# Mutating an antibody against a Geothrix heavy-metal-associated domain

The target is a heavy-metal-associated domain-containing protein from Geothrix, possibly just one domain of it.

Target sequence: MSSSITLSVPTMTCGHCVSTIRKALLGLGLAEARIDLKAKEVRIAAPASAVPGVLAALSAEGYPATTL

Starting antibody Fv, heavy (HC) and light (LC) chains, each numbered sequentially: VH: QVQLVQSGAEVKKPGSSVKVSCKASGGTSLIHADIWVRQAPGQGLEWMGRIISELGRINYAQKFQGRVTITADKSTTTAYMELSSLRSEDTAVYYCARMYFYNGPYGLSDWGQGTLVTVSS VL: DIQMTQSPSTLSASVGDRVTITCRASQSVGSYLAWYQQKPGKAPKLLIYKASSLYSGVPSRFSGSGSGTEFTLTISSLQPDDFATYYCQQSAGRTSTFGQGTKLEIK

A model of the two together, with the target as the first chain:
Amino acid sequence: MSSSITLSVPTMTCGHCVSTIRKALLGLGLAEARIDLKAKEVRIAAPASAVPGVLAALSAEGYPATTL
Amino acid sequence: QVQLVQSGAEVKKPGSSVKVSCKASGGTSLIHADIWVRQAPGQGLEWMGRIISELGRINYAQKFQGRVTITADKSTTTAYMELSSLRSEDTAVYYCARMYFYNGPYGLSDWGQGTLVTVSS
Amino acid sequence: DIQMTQSPSTLSASVGDRVTITCRASQSVGSYLAWYQQKPGKAPKLLIYKASSLYSGVPSRFSGSGSGTEFTLTISSLQPDDFATYYCQQSAGRTSTFGQGTKLEIK
């Protein structure tokens, strides 16, 4: 089942970044993701097996991320 | 453990195009980026572009935008880089490489052997 | 594109020396920096990823540090096999950039 996974996104520095990241996550079916611009973190509800695909999608948009 | 095997050396005339292949064997089903890097004689490494074929996403370095085309064929596990309008300055060894996405980016852990492309009149 | 500047361009050292190579980015790259070793006629080899993570099979005398704009690669006790050219690479965006390289030569 899904688990809560927190991603560090150090290049997420502005509101435009948040919009781009949210759009990418929506394209993956992760509409309920929480984006914390101040902490530069994204929390998703997804199985562990989905994480590499999320990281690749964020990288493709210019927001490489690391699991915490 | 993935092996990346590239197509053989090529000699090209100015104004023509070259297409270099990079076939993966012994690979994994993990999502990855296929990256192209070149190195002119006696010079440093130059990042050209990448494809994340599972997502259909491609990014090119600004210097090569408009001249480089990167593609992949999942059925043959082969990536391709085509460079058009060749000039003598494009003489270089062209490498393919892979970056994986396990819990973050891993750097370029797998490299092909390189393909020498010589552009001369 | 983010510019990556390595220093020094050439470094002369003896077996057993501790050496440090520096890489500076024109803007923050977070921790998304890798280090590579390359010998003549061969493809580069990954040494360090995510600034400080040692890649599998790389000797522990190699270490990386830094974040943001300034990064170092350290070899704690230089061995004969370590004479090579070293490159840093940032991967903080859609595209990537290598530093110009540091050639490590025997003194």
């Amino acid at each position: 089942m899904s688990s809560s996974i927190t991603l560090s996104v150090p290049t997420m520095t502005c509101g435009h970044c948040v919009s781009t990241i949210r759009k990418a996550l929506l394209g993956l079916g992760l509409a309920e993701a929480r984006i914390d611009l101040k902490a530069k973190e994204v929390r998703i509800a997804a199985p562990a097996s989905a994480v590499p695909g999320v990281l690749a999608a964020l990288s493709a948009e210019g927001y490489p991320a690391t699991t915490l | 453990q993935v092996q990346l095997v590239q197509s053989g050396a090529e000699v090209k005339k100015p104004g023509s195009s070259v297409k270099v292949s990079c076939k993966a064997s012994g690979g994994t089903s993990l999502i990855h980026a296929d990256i192209w890097v070149r190195q002119a004689p006696g010079q440093g490494l130059e990042w050209m572009g990448r494809i994340i074929s599972e997502l259909g996403r491609i990014n090119y370095a600004q210097k090569f935008q408009g001249r480089v085309t990167i593609t992949a064929d999942k059925s043959t596990t082969t990536a391709y880089m085509e460079l058009s309008s060749l000039r003598s300055e494009d003489t270089a060894v062209y490498y393919c490489a892979r970056m994986y996405f396990y819990n973050g980016p891993y750097g370029l852990s797998d490299w092909g052997q390189g393909t020498l492309v010589t552009v001369s009149s | 594109d983010i510019q990556m500047t390595q220093s020094p361009s050439t470094l002369s050292a003896s077996v057993g020396d501790r050496v440090t190579i520096t890489c500076r980015a024109s803007q923050s790259v977070g921790s998304y920096l890798a280090w590579y070793q390359q010998k003549p006629g061969k493809a580069p080899k990954l040494l360090i990823y995510k600034a400080s993570s040692l890649y599998s099979g790389v000797p522990s005398r190699f270490s990386g540090s830094g974040s943001g704009t300034e990064f170092t690669l350290t070899i704690s006790s230089l061995q004969p096999d370590d004479f090579a050219t070293y490159y840093c690479q940032q991967s903080a965006g859609r595209t990537s950039t290598f530093g110009q390289g540091t050639k490590l030569e025997i003194k």

All structures and binding effects described here are computed predictions, not measurements.

## 1. LC A92K and LC R94T

In CDR-L3, LC A92 grazes target T11, G62 and P64, while LC R94 packs against target E61, forms a salt bridge with it and hydrogen-bonds to its backbone. What happens with lysine at 92 and threonine at 94?

Result: The pair is predicted to impair binding severely, leaving no reliable pose, and is dropped. Threonine cannot keep the salt bridge, and lysine may crowd the target loops, but their effects cannot be separated.

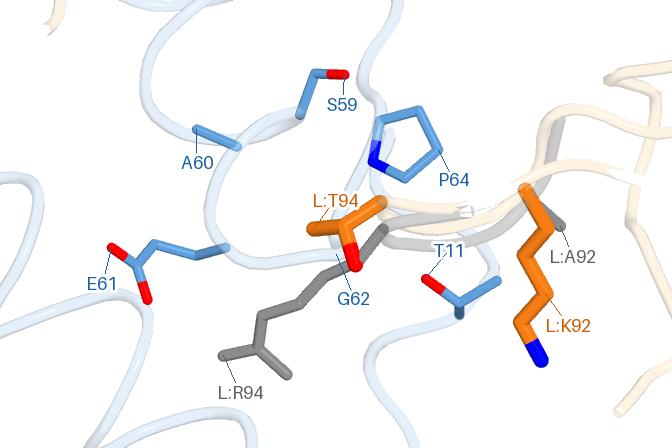
LC A92K and R94T overlaid on the earlier pose near target T11, E61, G62 and P64, with old side chains gray, new ones orange and target residues blue. The close-ups each come from a single predicted structure, whose polar contacts are dashed; the text goes by what most predictions agree on, which may be fewer bonds.

## 2. HC L55Y

HC L55, in CDR-H2, rests on A56 and A57 of the target helix. How does a larger, aromatic tyrosine fare?

Result: Predicted binding is about the same, and leucine stays. Tyrosine keeps that packing and hydrogen-bonds to the backbone of target G53, but HC I31 loses contact with target P52 and A56. Gain and loss may cancel.

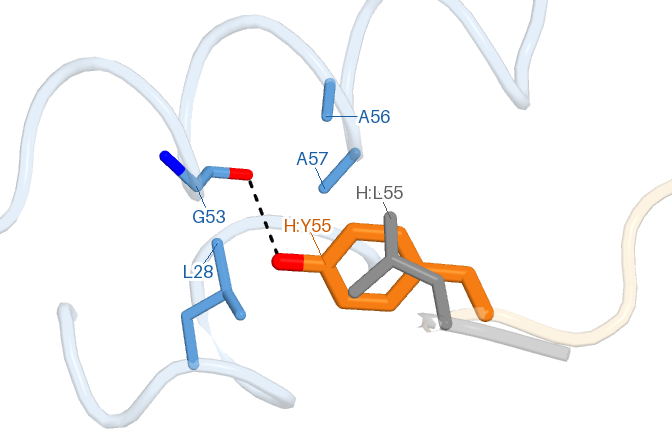
HC L55Y beside target G53, A56 and A57.

## 3. HC F101I and LC Y32M

HC F101, in CDR-H3, covers target P52, L55, A56 and S59. LC Y32, in CDR-L1, lies against target P10, P64 and A65 and hydrogen-bonds to P64 and T66. Can isoleucine and methionine replace these rings?

Result: This variant underperforms by a wide margin in silico and is discarded. Its placement on the target is uncertain. Both replacements are hydrophobic, but neither offers a broad, flat face; either or both could be responsible.

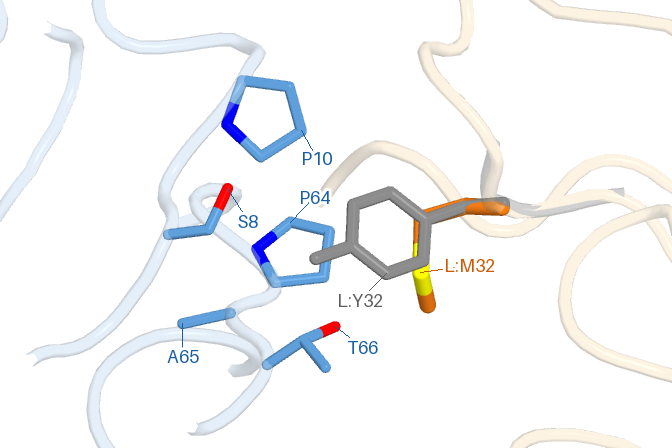
LC Y32M superimposed on the earlier pose, with target P10, P64, A65 and T66.

## 4. LC Y32S and LC S91D

LC Y32 contacts target P10 and P64 through T66, and LC S91, in CDR-L3, brushes target P64. What do serine at 32 and aspartate at 91 do?

Result: The variant is predicted to bind far more weakly, with no dependable pose, so neither mutation is kept. Plausibly, serine leaves the prolines uncovered and aspartate puts a charge beside a nonpolar ring, though neither is tested alone.

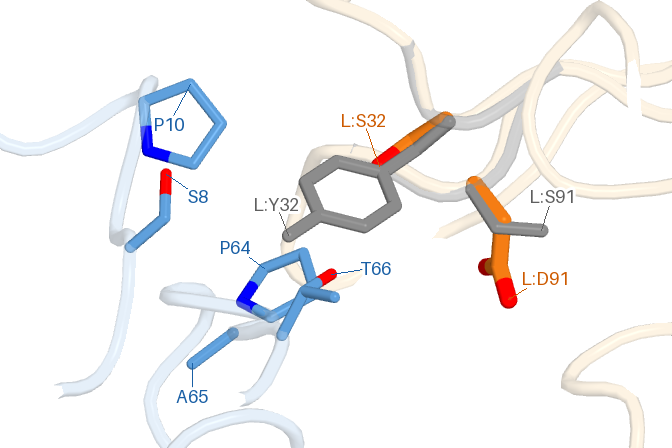
LC Y32S and S91D laid onto the earlier pose near target P10, P64 and T66.

## 5. LC R94I

LC R94 meets target E61 through packing, a backbone hydrogen bond and a salt bridge. What if it becomes a nonpolar isoleucine?

Result: The mutation is computed to be roughly neutral, and arginine is retained. Isoleucine gives up the polar bonds but packs against target E61 and G62. This salt bridge therefore seems dispensable, at least when packing takes its place.

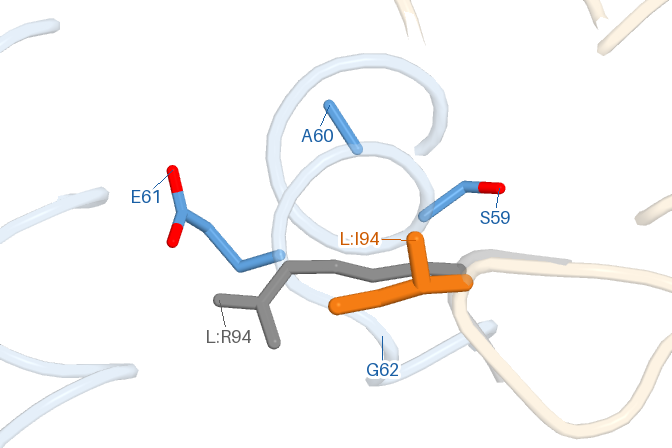
LC R94I next to target E61 and G62.

## 6. HC I52F and LC A92V

HC I52, in CDR-H2, sits against target A60, and LC A92 lightly touches target T11, G62 and P64. What comes of enlarging both?

Result: Together they are predicted to improve binding, making this the best design so far. Phenylalanine spans target A56, S59 and A60, while valine keeps alanine's light contacts. HC I31 trades target A56 for G53, and HC R50 loses its side-chain hydrogen bond to target S59. Wider coverage of the helix is a plausible cause, but neither mutation is isolated.

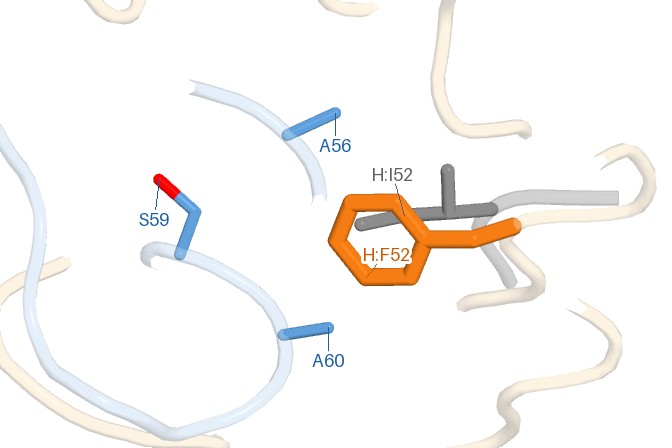
HC I52F with target A56, S59 and A60.

## 7. LC G93V

LC G93, in CDR-L3, skims target S59 and G62. How does a branched valine compare?

Result: Predicted binding is weaker than for the best design so far, so glycine remains. Valine only grazes target G62 and adds no real packing. The loop may need glycine's small size or backbone freedom.

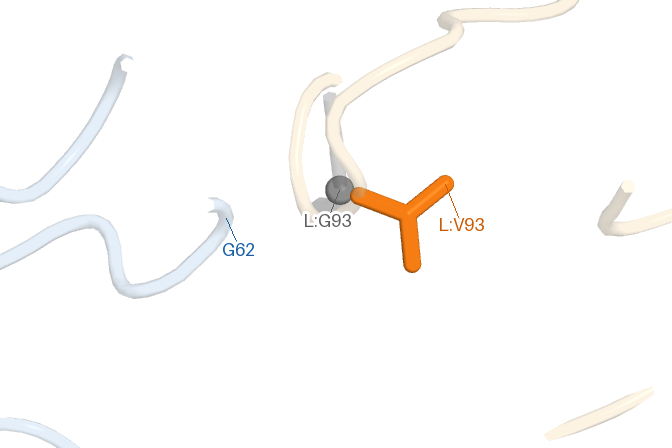
LC G93V near target G62.

## 8. LC V92N

LC V92 makes only glancing contact with target T11, G62 and P64. What is the effect of asparagine, similar in size but polar?

Result: The mutation is computed to be strongly unfavorable and is rejected. The antibody shifts, leaving asparagine just within reach of target K23. HC I31 loses target G53, and HC N103, in CDR-H3, loses its hydrogen bonds to target T67. Despite its light contacts, position 92 appears to suit a small nonpolar residue.

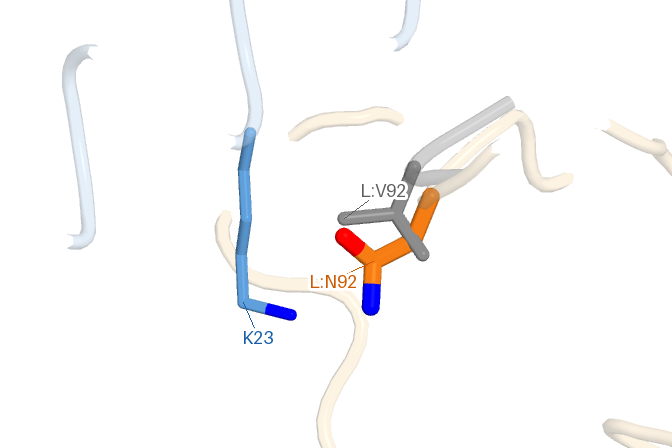
LC V92N near target K23, with the old binder laid onto the new pose.

## 9. LC Y32F

In the best design so far, LC Y32 lies on target P10 and P64 and hydrogen-bonds to the P64 backbone. What does removing its hydroxyl do?

Result: The variant outperforms its parent in silico and is carried forward. Phenylalanine keeps both proline contacts without the hydrogen bond. Aromatic rings pack well against proline, and the hydroxyl may not have repaid the cost of shedding its water.

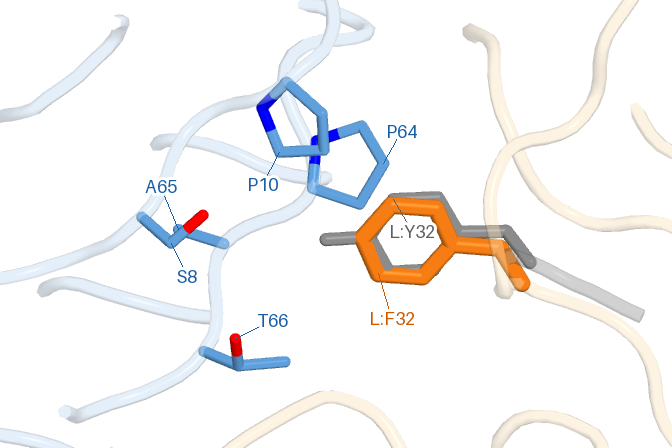
LC Y32F with target P10, P64, A65 and T66.

## 10. LC F32D

LC F32 presses against target P10 and P64. How does a short, charged aspartate do here?

Result: A large loss of binding is predicted, with no trustworthy pose, and phenylalanine stays. Aspartate probably covers little of the prolines, which offer its charge no partner. This single mutation supports a need for the ring.

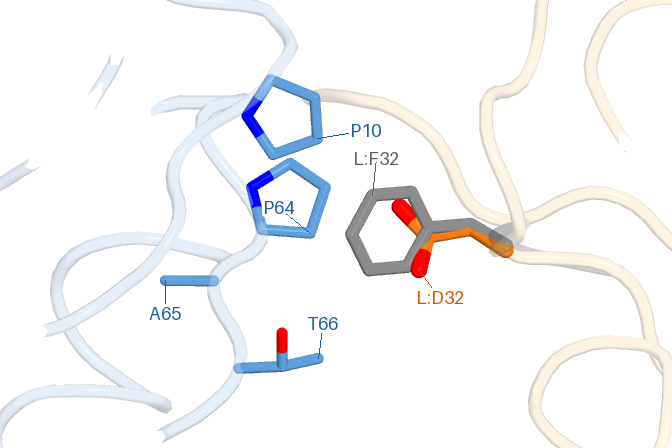
LC F32D overlaid on the earlier pose, with target P10, P64, A65 and T66.

## 11. LC G30T

LC G30, in CDR-L1, has no consistent contact with the target. What changes with threonine?

Result: The variant is predicted to bind more tightly and becomes the best design so far. Threonine reaches target P10, which LC F32 also touches. The gain likely comes from added packing around this proline.

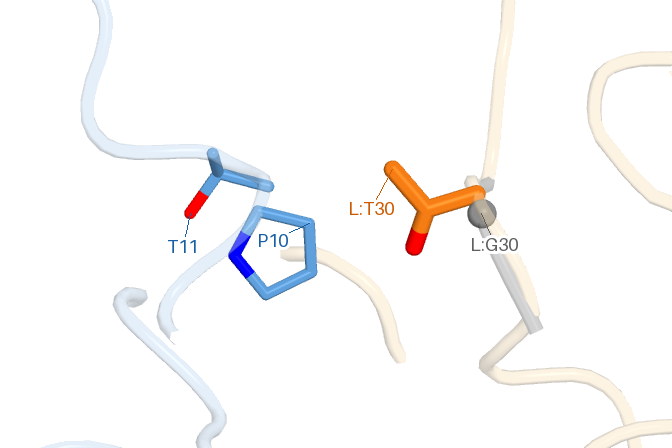
LC G30T beside target P10 and T11.

## 12. HC R57P and HC G104E

HC R57, in CDR-H2, leans on target A60 and forms a salt bridge with target E61. HC G104, in CDR-H3, brushes target L55, A65 and T66. What follows from proline at 57 and glutamate at 104?

Result: The combination underperforms heavily in silico and is set aside. No pose is well defined. Proline removes the positive charge and constrains the backbone, while glutamate brings bulk and charge to a largely nonpolar spot; either could be the cause.

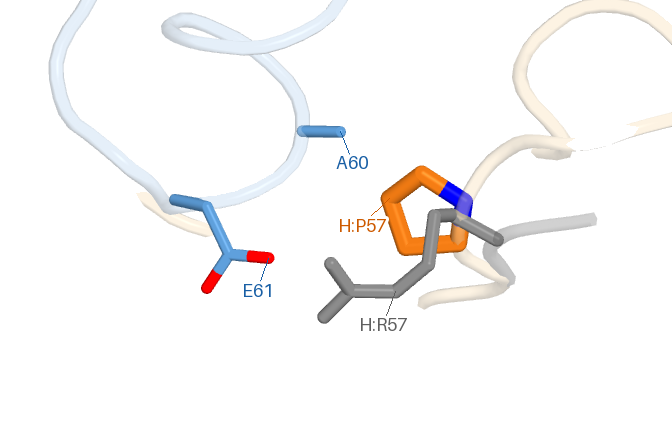
HC R57P superimposed on the earlier pose, with target A60 and E61.

## 13. LC G93A

LC G93 lies at the edge of target S59 and G62. What does adding just a methyl group do?

Result: Alanine is predicted to impair binding and is not adopted. It only skims target G62. LC F32 gains packing with target A65 and LC V92 with target P64, but HC N103 loses both its hydrogen bonds and its packing with target T67. As with valine, a side chain here may disturb how the antibody sits.

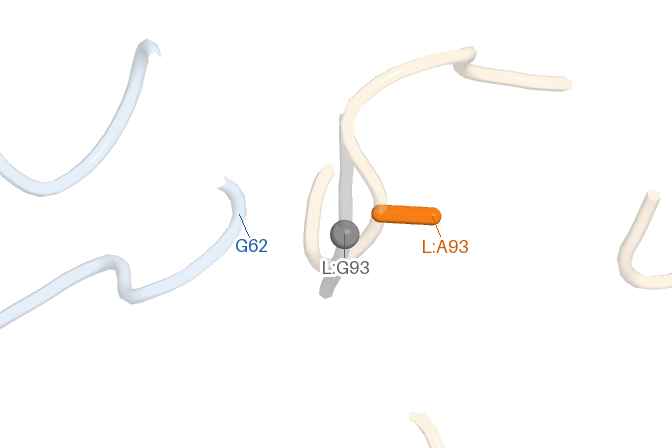
LC G93A near target G62.

## 14. HC F52D

HC F52 lies across target A56, S59 and A60. How does aspartate compare on this helix face?

Result: The mutation is computed to be highly unfavorable, so phenylalanine is kept. Aspartate hardly reaches target A56 and A60. HC R50 also loses its hydrogen bond to the target S59 backbone, and HC L55 its contact with target A56. This alanine-rich surface seems to need hydrophobic cover.

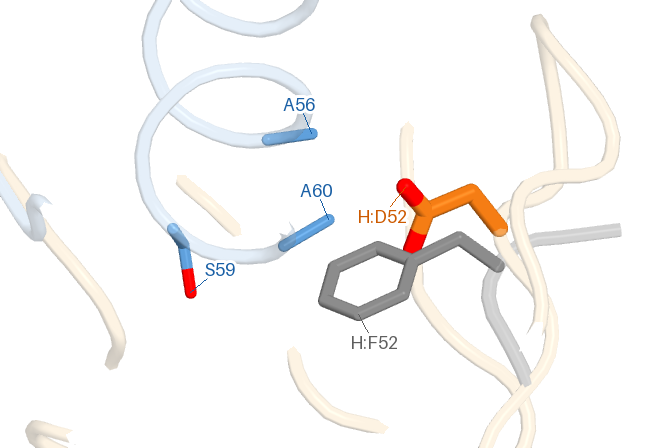
HC F52D with target A56, S59 and A60.

## 15. HC R50L and HC F101L

HC R50, in CDR-H2, hydrogen-bonds to the backbone of target S59, and HC F101 covers target P52, L55, A56 and S59. What happens with leucine at both?

Result: Predicted binding is much weaker, the pose is unresolved, and the pair is dropped. Leucine cannot supply arginine's hydrogen bond and offers less surface than phenylalanine, but which loss matters more is unknown.

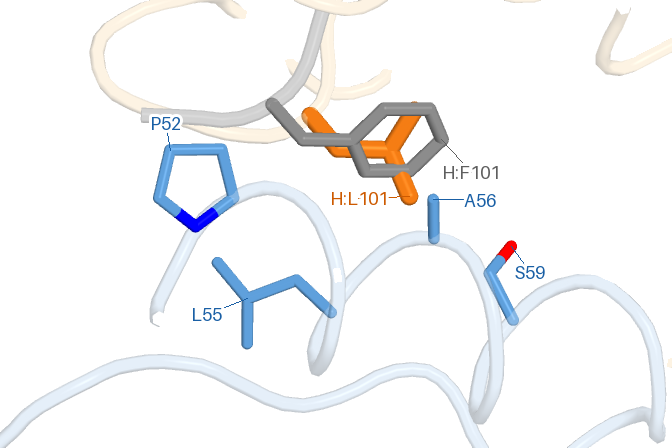
HC F101L with target P52, L55, A56 and S59.

## What does this target want from a binder?

The best design overall is variant 11, carrying HC I52F and LC G30T, Y32F and A92V. It is predicted to bind far more tightly than the starting antibody, with a confidently modelled interface.

Final sequence: VH: QVQLVQSGAEVKKPGSSVKVSCKASGGTSLIHADIWVRQAPGQGLEWMGRIFSELGRINYAQKFQGRVTITADKSTTTAYMELSSLRSEDTAVYYCARMYFYNGPYGLSDWGQGTLVTVSS VL: DIQMTQSPSTLSASVGDRVTITCRASQSVTSFLAWYQQKPGKAPKLLIYKASSLYSGVPSRFSGSGSGTEFTLTISSLQPDDFATYYCQQSVGRTSTFGQGTKLEIK

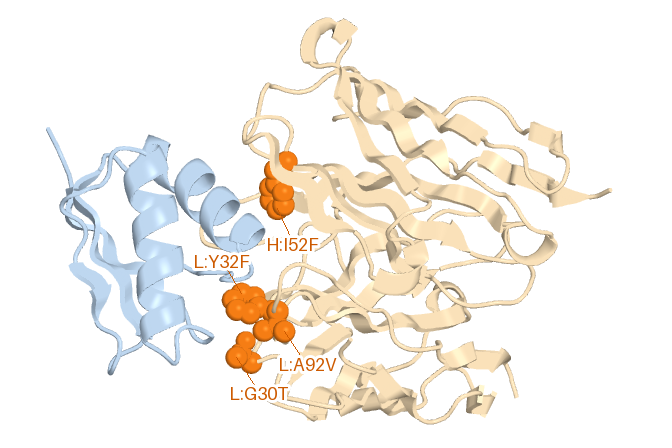
The whole final complex, with the target pale blue, the binder pale orange and side chains that differ from the start as orange spheres.

The predictions favor hydrophobic cover on two patches. On the target helix from P52 to A60, HC F52 and F101 supply aromatic rings, flanked by HC I31 and L55. The case for F101 is less direct, since it is only replaced alongside other mutations. At target loop prolines P10 and P64, phenylalanine is preferred at LC 32, where it also reaches target T66 in the final model, and threonine at LC 30 adds packing on P10.

Polar contacts complete the modelled interface: HC R50 bonds to the target S59 backbone, HC N103 to target T67, and HC R57 and LC R94 pair with target E61. LC R94 can give way to isoleucine with little predicted change; the others are not tested individually.

In CDR-L3, the predictions favor a small nonpolar residue at LC 92 and glycine at LC 93. They argue against aspartate at HC 52 or LC 32, asparagine at LC 92, and even a methyl group at LC 93.